# Carrier domain-containing protein and a nanobody: notes on a designed interface

Target, the bacterial Carrier domain-containing protein: MATELTPTEKIIRDFLLEEILYDKQLADLGPQDLLLENELMDSISIMQTVAFCEQIFEISIPEEELLPDHFENIRAISQLVERQLADKRASQ

Starting binder, a nanobody numbered sequentially along the chain shown: QVQLVESGGGSVQPGESLRLSCQASGRNFDIYVFAWYRQAPGKQRELVARINVADITEYGDSAWGRFTISRDNTRNTVYLQMTSLNVEDTAVYYCNGNTPPSVITGESYDYWGRGTQVTVSS

Predicted complex (target, then binder):
Amino acid sequence: MATELTPTEKIIRDFLLEEILYDKQLADLGPQDLLLENELMDSISIMQTVAFCEQIFEISIPEEELLPDHFENIRAISQLVERQLADKRASQ
Amino acid sequence: QVQLVESGGGSVQPGESLRLSCQASGRNFDIYVFAWYRQAPGKQRELVARINVADITEYGDSAWGRFTISRDNTRNTVYLQMTSLNVEDTAVYYCNGNTPPSVITGESYDYWGRGTQVTVSS
């Protein structure tokens, strides 16, 4: 049974593999693979990922959303992004 | 490196519809903001429609309510559906693809197609 990435998850995965984790010899990264467990990401790479998501999706991620649970894997990051996108659509 | 090729332009009568296509080739189609711009003779290029990676759209004043931008990431194609065309819509229509500056390198990209002519005349 194949698990497909959502469009948002794919954008985040490609950024992580190409720009953040390029030196980790990862062939792929699944949506539930842990990002914090093996120190794949640290506070700097989390903030770089936040900046990327804010720019590419044209959203603002509040500081109170910068919690470890929200960055544990690609699905968690995508859910955070999708919540901000939903908020943006509601206020327009 | 991205290349953009527009198609679907032509001559139509007022009130008719036309669908423009923009075929993108190259990597990373999913991360581009795409837009349609147009330029009529003697006028400055103006935004017609814009669509970001999350399908959030923005329309220029002249296009509001008549034109629809969409994207199909599986076909690497951007569309502009134009309805209720009038003579003031006569212009060359350009496809644009751009990215924000990279958060790592600061690099950004901005690519333009050659344009496709749309002529509305009675």

Every structure and every binding outcome below was computed; none was measured in a laboratory.

## CDR2 at Glu58 and the Lys88–Arg89 helix

The first candidate carried two neighbouring changes in CDR2, N52K and V53M. Introduce them together, and the predicted result was a large decline in binding. In the parent, here the starting design, the binder's Asn52 hydrogen-bonded to the target's Glu58 and packed against it, while Val53 sat against Ile11, Ile56 and Phe57. The variant gave no reliable placement, so its new contacts cannot be described. The longer side chains may have crowded a close fit, although Lys52 did bring a charge opposite to that of Glu58. The parent stayed as it was.

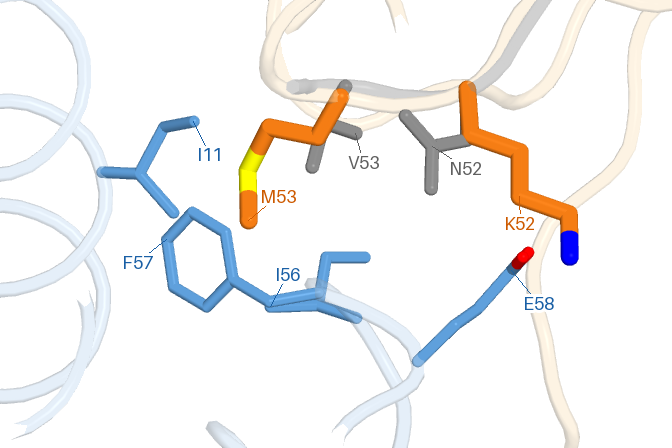
Close-up of N52K and V53M laid onto the parent's pose, with the old side chains in gray, the new ones in orange and the target's Ile11, Ile56, Phe57 and Glu58 in blue. These views use one predicted model apiece and draw its polar contacts as dashes; the text follows the consensus of the predictions, so the two can differ.

The next candidate paired N28R in CDR1 with I56D in CDR2. When both were introduced, the prediction was tighter binding. Asn28 had made only marginal contact with the target's Glu18; Arg28 formed a salt bridge with it. Ile56 had rested on Lys88, whereas Asp56 formed salt bridges with both Lys88 and Arg89. Matching opposite charges at two places probably helped, though the two contributions were not separated. There were small costs: the binder's Val53 lost its packing on Ile11, and Asp30 now lay near Asp14, which has the same charge. Both changes were carried forward into a new parent.

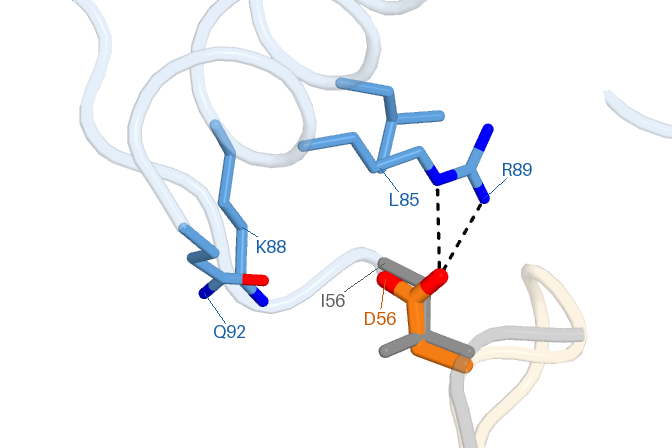
Close-up of I56D with the target's Leu85, Lys88, Arg89 and Gln92.

## CDR3 along Glu18, Glu19 and Tyr22

This candidate combined V33T in CDR1 with I104R in CDR3. The predicted effect on binding was neutral. Position 33 had only grazed Glu58 and still did. Position 104 altered more: Ile104 had packed on Gln48, while the side chain of Arg104 hydrogen-bonded to the backbone of Glu18, its own backbone hydrogen-bonded to Glu19, and it packed on Tyr22. Ser102 and the backbone of Val103 also gained hydrogen bonds to Glu19, and Val53 regained Ile11. Against that, Val103 lost its packing on Ala51 and Phe52, which may have offset the new polar contacts. The parent was kept.

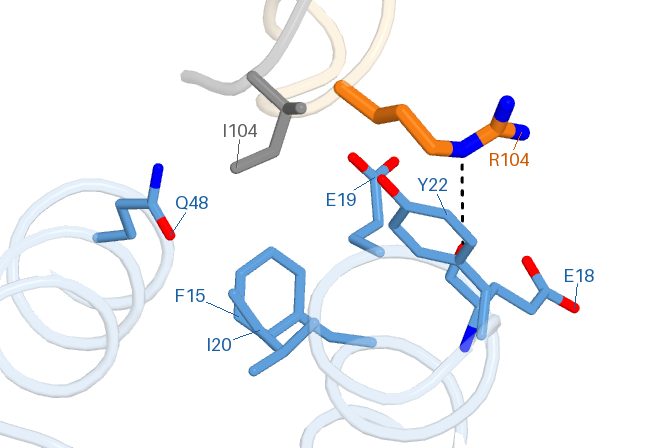
Close-up of I104R with the target's Phe15, Glu18, Glu19, Ile20, Tyr22 and Gln48.

Next came R28G and D56I, made together. By prediction, they appeared to compromise binding, by a plain margin. Arg28's salt bridge with Glu18 vanished, since glycine has no side chain to replace it and made no steady contact. Ile56 packed on Lys88 but could not reproduce the salt bridges that Asp56 had made with Lys88 and Arg89. Val53 did regain Ile11. The likeliest reason for the drop is the loss of paired charges, though the candidate does not show which position mattered more. The parent stayed.

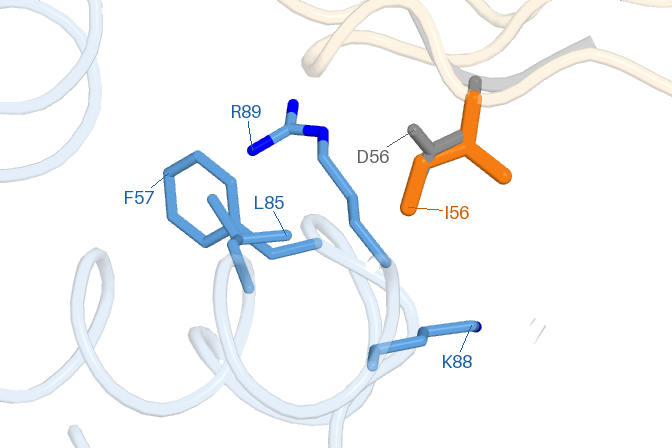
Close-up of D56I with the target's Phe57, Leu85, Lys88 and Arg89.

## CDR1 at Lys10 and CDR3 at Phe15

Four changes arrived at once: D30Y in CDR1, A54K and D56R in CDR2, and V103I in CDR3. The variant's predicted affinity probably sank far below that of the parent. Asp30 had formed a salt bridge with Lys10, and Asp56 had done so with Lys88 and Arg89. Ala54 had packed on Leu85, with its backbone hydrogen-bonded to Arg89, and Val103 had packed on Phe15, Ala51 and Phe52. No dependable pose emerged for the variant. One plausible problem is that Lys54 and Arg56 placed positive charge beside a positively charged stretch of the target. V103I cannot be judged from this mixture, and nothing was carried forward.

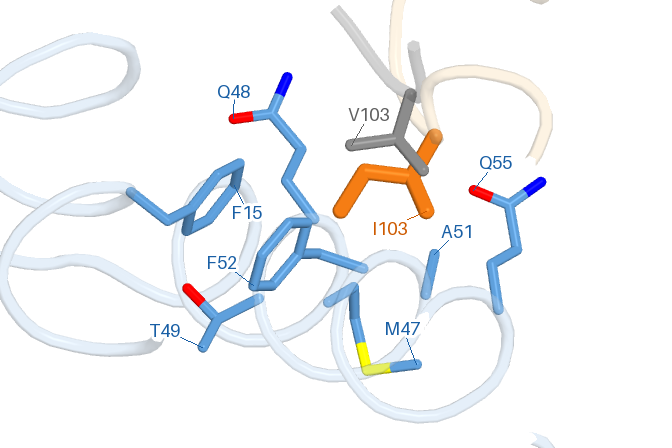
Close-up of V103I laid onto the parent's pose, with the target's Phe15, Met47, Gln48, Thr49, Ala51, Phe52 and Gln55.

The following candidate held D30E in CDR1 and I104P in CDR3. Introduce this pair, and what came back was a large predicted decline in binding. Glu30 kept the packing on Ile11 and the uneasy closeness to Asp14, but lost the salt bridge with Lys10. Pro104 made only slight contact with Gln48, where Ile104 had packed, and Val103 lost Phe52. The weaker packing in CDR3 and the missing salt bridge may both have contributed; the candidate cannot apportion them. The parent remained in place.

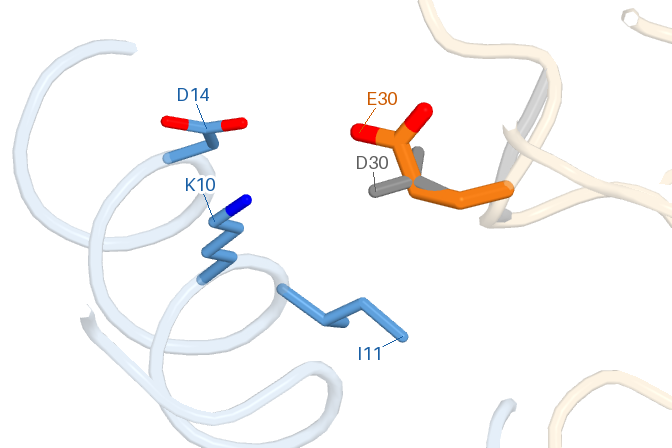
Close-up of D30E with the target's Lys10, Ile11 and Asp14.

Another four-change candidate brought together V33T, D55G, V103I and I104R. If we introduced them all, the prediction was tighter binding. Arg104 again hydrogen-bonded to the backbone of Glu18 through its side chain and to Glu19 through its backbone, and packed on Tyr22. Ile103 packed on Phe15 and Gln48 and its backbone hydrogen-bonded to Glu19, though Val103's contacts with Ala51 and Phe52 were gone. Ser102 gained a hydrogen bond to Glu19, and Val53 packed on Ile11. Thr33 and Gly55 made no steady contact.

V33T with I104R had earlier been neutral, so the gain seems to depend on adding D55G and V103I. The larger side chain of Ile103 may have filled space better, but those two additions were not tested apart. All four changes joined the parent.

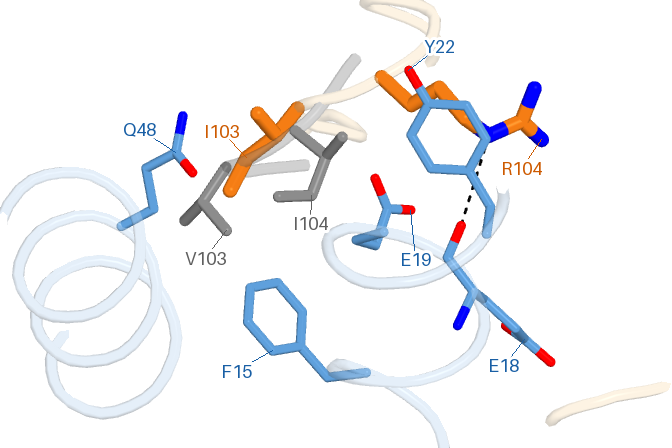
Close-up of V103I and I104R, with the old binder laid onto the new pose and the target's Phe15, Glu18, Glu19, Tyr22 and Gln48.

## The Lys10–Asp14 helix and the tip of CDR3

Here the changes were D30M in CDR1 with P101T, S102H and R104G in CDR3. Their combined effect on predicted binding was strongly negative. Met30 packed on Pro7 and Ile11 but gave up Asp30's salt bridge with Lys10. His102 kept the hydrogen bond to Glu19 and also packed on it. Thr101 lost the faint touch that Pro101 had made on Gln55. Gly104 lost every steady contact of Arg104, and nearby Ile103 lost its backbone hydrogen bond to Glu19. Having no side chain at position 104 is a likely part of the problem, though not a proven one. The parent was unchanged.

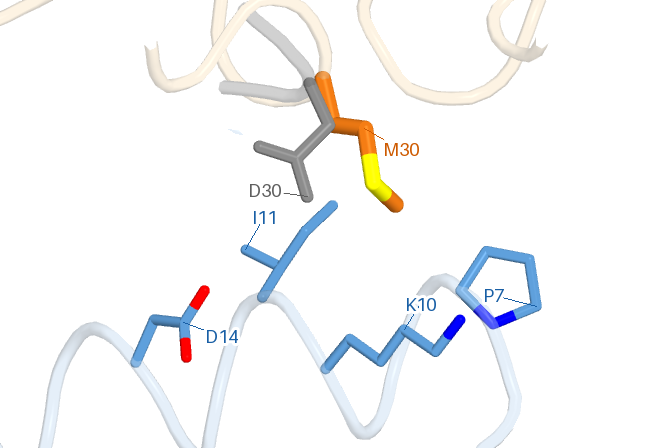
Close-up of D30M with the target's Pro7, Lys10, Ile11 and Asp14.

The next set was R28Y and D30H in CDR1, with S102Y and I103N in CDR3. By prediction, it appeared to compromise binding, plainly but not drastically. Tyr28 made no steady contact, so the salt bridge with Glu18 was lost. His30 packed on Lys10 and Ile11 and hydrogen-bonded to Asp14, a reasonable substitute on paper. Tyr102 packed on Phe52 instead of hydrogen-bonding to Glu19. Asn103 kept the backbone hydrogen bond to Glu19 but not the packing on Phe15 and Gln48, and Ile31 lost Ile11. Overall, the new contacts probably did not repay the lost charge pairing and greasy packing. The parent held.

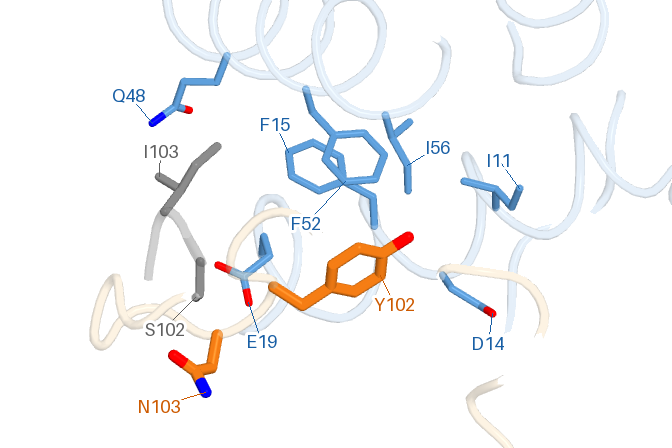
Close-up of S102Y and I103N with the target's Ile11, Asp14, Phe15, Glu19, Gln48, Phe52 and Ile56.

Two changes followed, D30Q in CDR1 and P100K in CDR3. The variant's predicted affinity probably sank well below the parent's. Asp30 had made a salt bridge with Lys10 while lying close to Asp14, and Pro100 had packed on Gln55. The variant's position on the target could not be predicted with confidence. Glutamine is uncharged and could not have kept the salt bridge, which may be part of the reason, but the effect of Lys100 is mixed in with it. Neither change was kept.

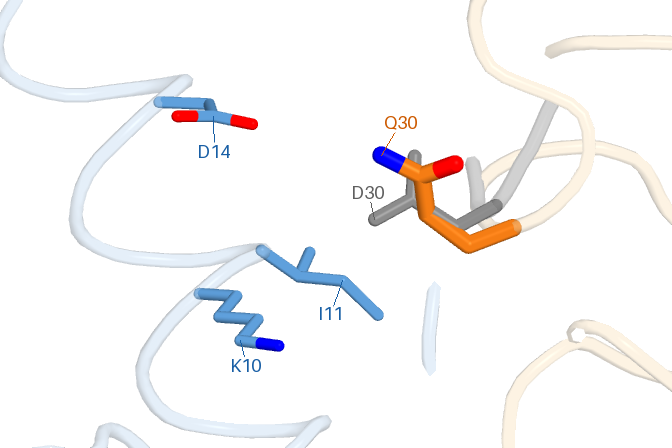
Close-up of D30Q with the target's Lys10, Ile11 and Asp14.

Three modest substitutions came next: I31V and T33S in CDR1, and I103T in CDR3. Introduce them, and the prediction was no real shift in binding. Val31 packed on Ile11 and Ile56 just as Ile31 had. Ser33 lightly touched Glu58, where Thr33 had made no steady contact. Thr103 lost the packing on Phe15 and Gln48 but retained the backbone hydrogen bond to Glu19. Similar size and character at position 31 probably explain its unchanged contacts; the contacts do not show why the loss at 103 cost so little. The parent stayed.

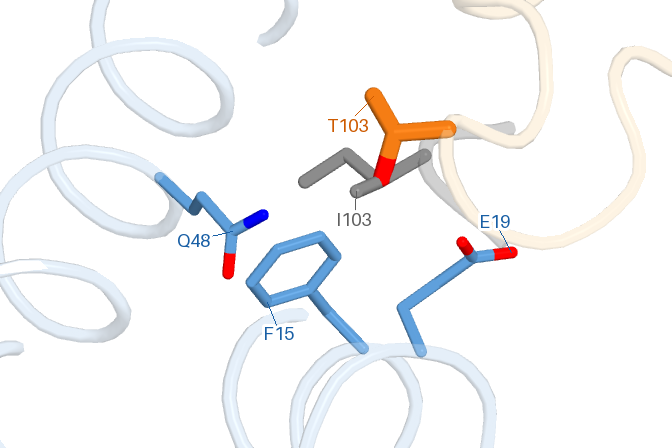
Close-up of I103T with the target's Phe15, Glu19 and Gln48.

The next candidate joined R28G and I31T in CDR1 to R104I in CDR3. When these were introduced, the prediction was much looser binding. The parent's Arg28 paired with Glu18, Ile31 packed on Ile11 and Ile56, and Arg104 bonded to the backbones of Glu18 and Glu19 while resting on Tyr22. The variant lacked a trustworthy pose. Removing two positive charges near Glu18 and Glu19 may well have hurt, but the three changes cannot be untangled. None was adopted.

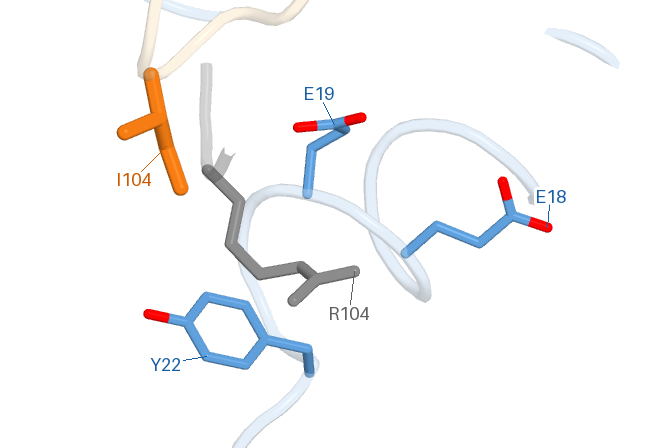
Close-up of R104I laid onto the parent's pose, with the target's Glu18, Glu19 and Tyr22.

## The flanks of CDR3 and the CDR2 edge

This candidate placed N98D, E107D and S108D in CDR3. Their effect on predicted binding was positive. None of the three residues made steady contact with the target, before or after. The one contact gained was elsewhere, with Pro100 now packing on Phe52. The contacts therefore do not explain the improvement, and credit cannot be divided among the three. All of them entered the new parent.

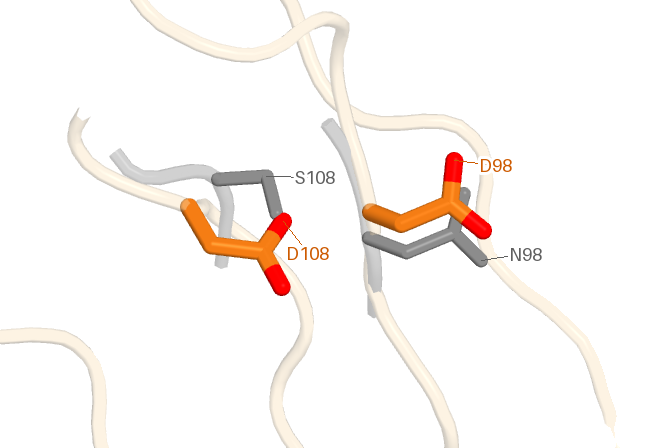
Close-up of N98D and S108D, with no target residue close enough to be drawn.

Four changes were then made together: D30E and T33V in CDR1, D56Y in CDR2 and S102A in CDR3. By prediction, they appeared to compromise binding severely. In the new parent, Asp56 formed a salt bridge with Arg89, Ser102 hydrogen-bonded to Glu19, Thr33 brushed Glu58, and Asp30 lay near Asp14. The variant's pose was too uncertain to read. Tyrosine lacks aspartate's charge and alanine cannot hydrogen-bond through its side chain, so both polar contacts were probably at risk. The parent was retained.

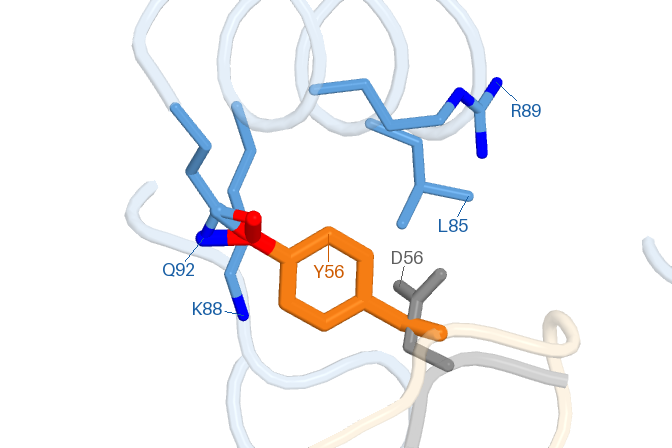
Close-up of D56Y with the target's Leu85, Lys88, Arg89 and Gln92.

Three CDR2 changes came next: R50K, N52E and D56W. The variant's predicted affinity probably sank far below the parent's. Arg50 had formed a salt bridge with Glu58, Asn52 had hydrogen-bonded to and packed on that same residue, and Asp56 had paired with Arg89. No firm pose was obtained. Glu52 would have set a negative charge beside Glu58, a likely source of repulsion. Lys50 kept the positive charge, but its own effect is hidden by the other two changes. The parent was unaltered.

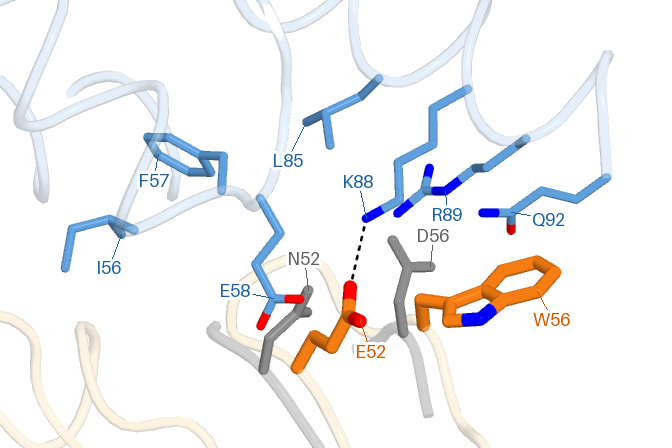
Close-up of N52E and D56W with the target's Ile56, Phe57, Glu58, Leu85, Lys88, Arg89 and Gln92.

## Arginines facing Glu58 and Glu18

The next candidate had R50Y and D56N in CDR2 and R104I in CDR3. Introduce all three, and the prediction was a large decline in binding. Tyr50 still hydrogen-bonded to Glu58 and packed on it, but the salt bridge was gone. Asn56 only skimmed Leu85 and Arg89. Ile104 kept its backbone hydrogen bond to Glu19 and packed on Glu19 and Tyr22, yet lost the side-chain bond to Glu18's backbone. Pro100 also lost Phe52. Neutral side chains at three polar positions probably weakened the interface together. Nothing was carried forward.

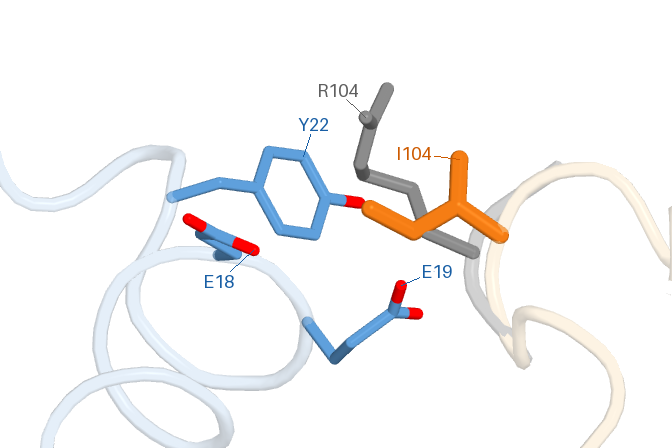
Close-up of R104I with the target's Glu18, Glu19 and Tyr22.

Then R28L in CDR1 was combined with R50L and A54G in CDR2. If we introduced them, the prediction was far looser binding. Arg28 had paired with Glu18 and Arg50 with Glu58; Ala54 had packed on Leu85, its backbone bonded to Arg89. The variant could not be placed with confidence. Leucine cannot form a salt bridge, so losing both charge pairs is a likely cause, with the share due to Gly54 unknown. The parent stayed.

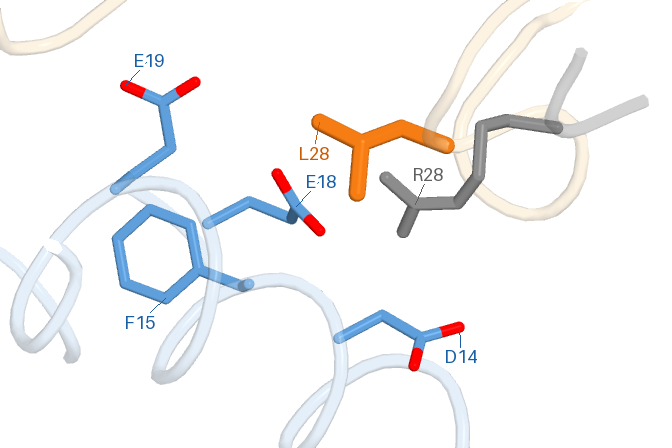
Close-up of R28L with the target's Asp14, Phe15, Glu18 and Glu19.

A two-change candidate tried R50H in CDR2 and T99V in CDR3. The effect on predicted binding was strongly negative. Arg50 had held its salt bridge with Glu58, while Thr99 had barely met Ile56. Again, no solid pose was available for the variant. Histidine is smaller than arginine and mostly uncharged at neutral pH, so it was probably a poor replacement opposite Glu58, though T99V came along with it. The parent was kept.

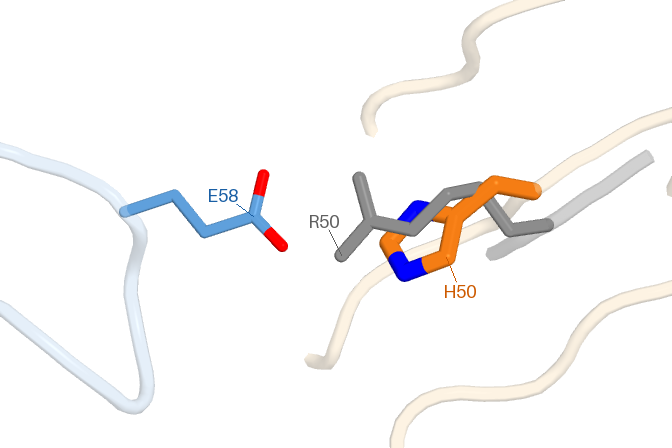
Close-up of R50H with the target's Glu58.

The next candidate contained R28S in CDR1, with D98N and R104I in CDR3. By prediction, these changes appeared to compromise binding by a wide margin. Ser28 made no steady contact, ending the salt bridge with Glu18. Position 98 touched nothing in either form. Ile104 packed on Glu19 and Tyr22 and kept its backbone hydrogen bond to Glu19, but not the side-chain bond to Glu18's backbone. Losing both arginine contacts with Glu18 is a plausible reason, although D98N may have contributed. The parent remained, and it was the best design overall.

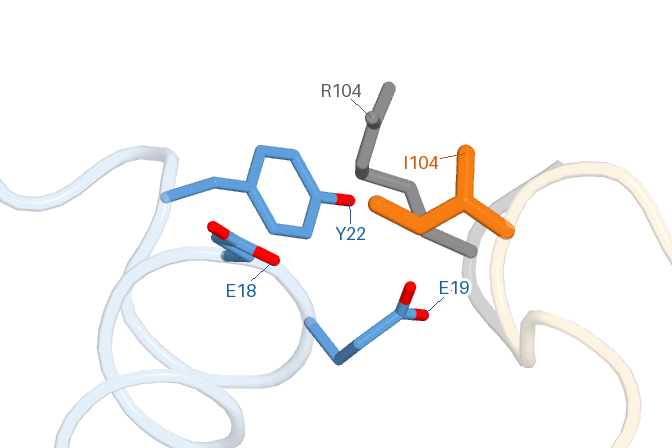
Close-up of R104I with the target's Glu18, Glu19 and Tyr22.

## The final design

Final binder, carrying N28R, V33T, D55G, I56D, N98D, V103I, I104R, E107D and S108D: QVQLVESGGGSVQPGESLRLSCQASGRRFDIYTFAWYRQAPGKQRELVARINVAGDTEYGDSAWGRFTISRDNTRNTVYLQMTSLNVEDTAVYYCNGDTPPSIRTGDDYDYWGRGTQVTVSS

It was predicted to bind far better than the starting design, with a confidently modelled interface.

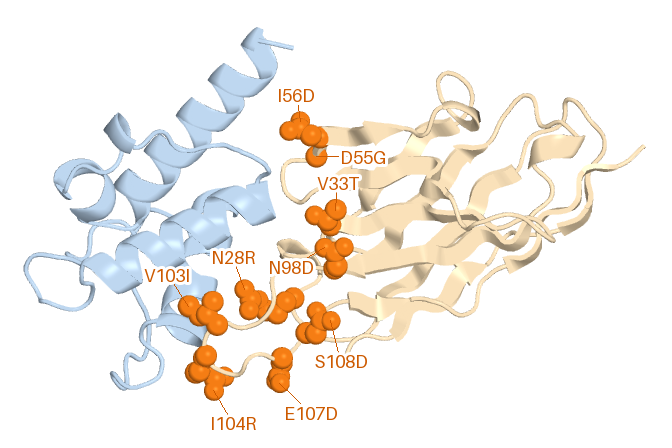
The whole final complex, with the target in pale blue, the binder in pale orange and the side chains that differ from the start as orange spheres.

## What this target wants from a binder

The predictions favor positive charge opposite the target's two glutamates. Arg50 faced Glu58, and every set that replaced it fell far behind, including one with lysine. Arg28 faced Glu18, and glycine, tyrosine, leucine and serine there all came in losing sets. None of these swaps was tested alone.

Beside Lys88 and Arg89, the predictions favor aspartate at position 56; isoleucine, arginine, tyrosine, tryptophan and asparagine all appeared in weaker candidates. Small Ala54 suited Leu85, while lysine and glycine there came in losing sets.

Next to Glu58, Asn52 is the safer choice over lysine or glutamate. The greasy surface of Ile11, Ile56 and Phe57 suits compact, nonpolar side chains: Val53, and isoleucine or valine at position 31. Pro100 added packing on Phe52, Gln55 and Ile56.

In CDR3, Arg104 reached Glu18 and Tyr22, but its benefit showed only alongside other changes, and isoleucine, glycine and proline there came in losing sets. Ser102 offered a hydrogen bond to Glu19. Ile103 packed well, yet threonine was tolerated in one neutral set.

Asp30 is worth keeping, with less certainty about why: every set that replaced it lost, yet it ended up near like-charged Asp14. The acidic residues at 98, 107 and 108 helped as a group without touching the target. Above all, avoid giving up several charge pairs at once, or placing like charges against Glu58 or the Lys88–Arg89 helix.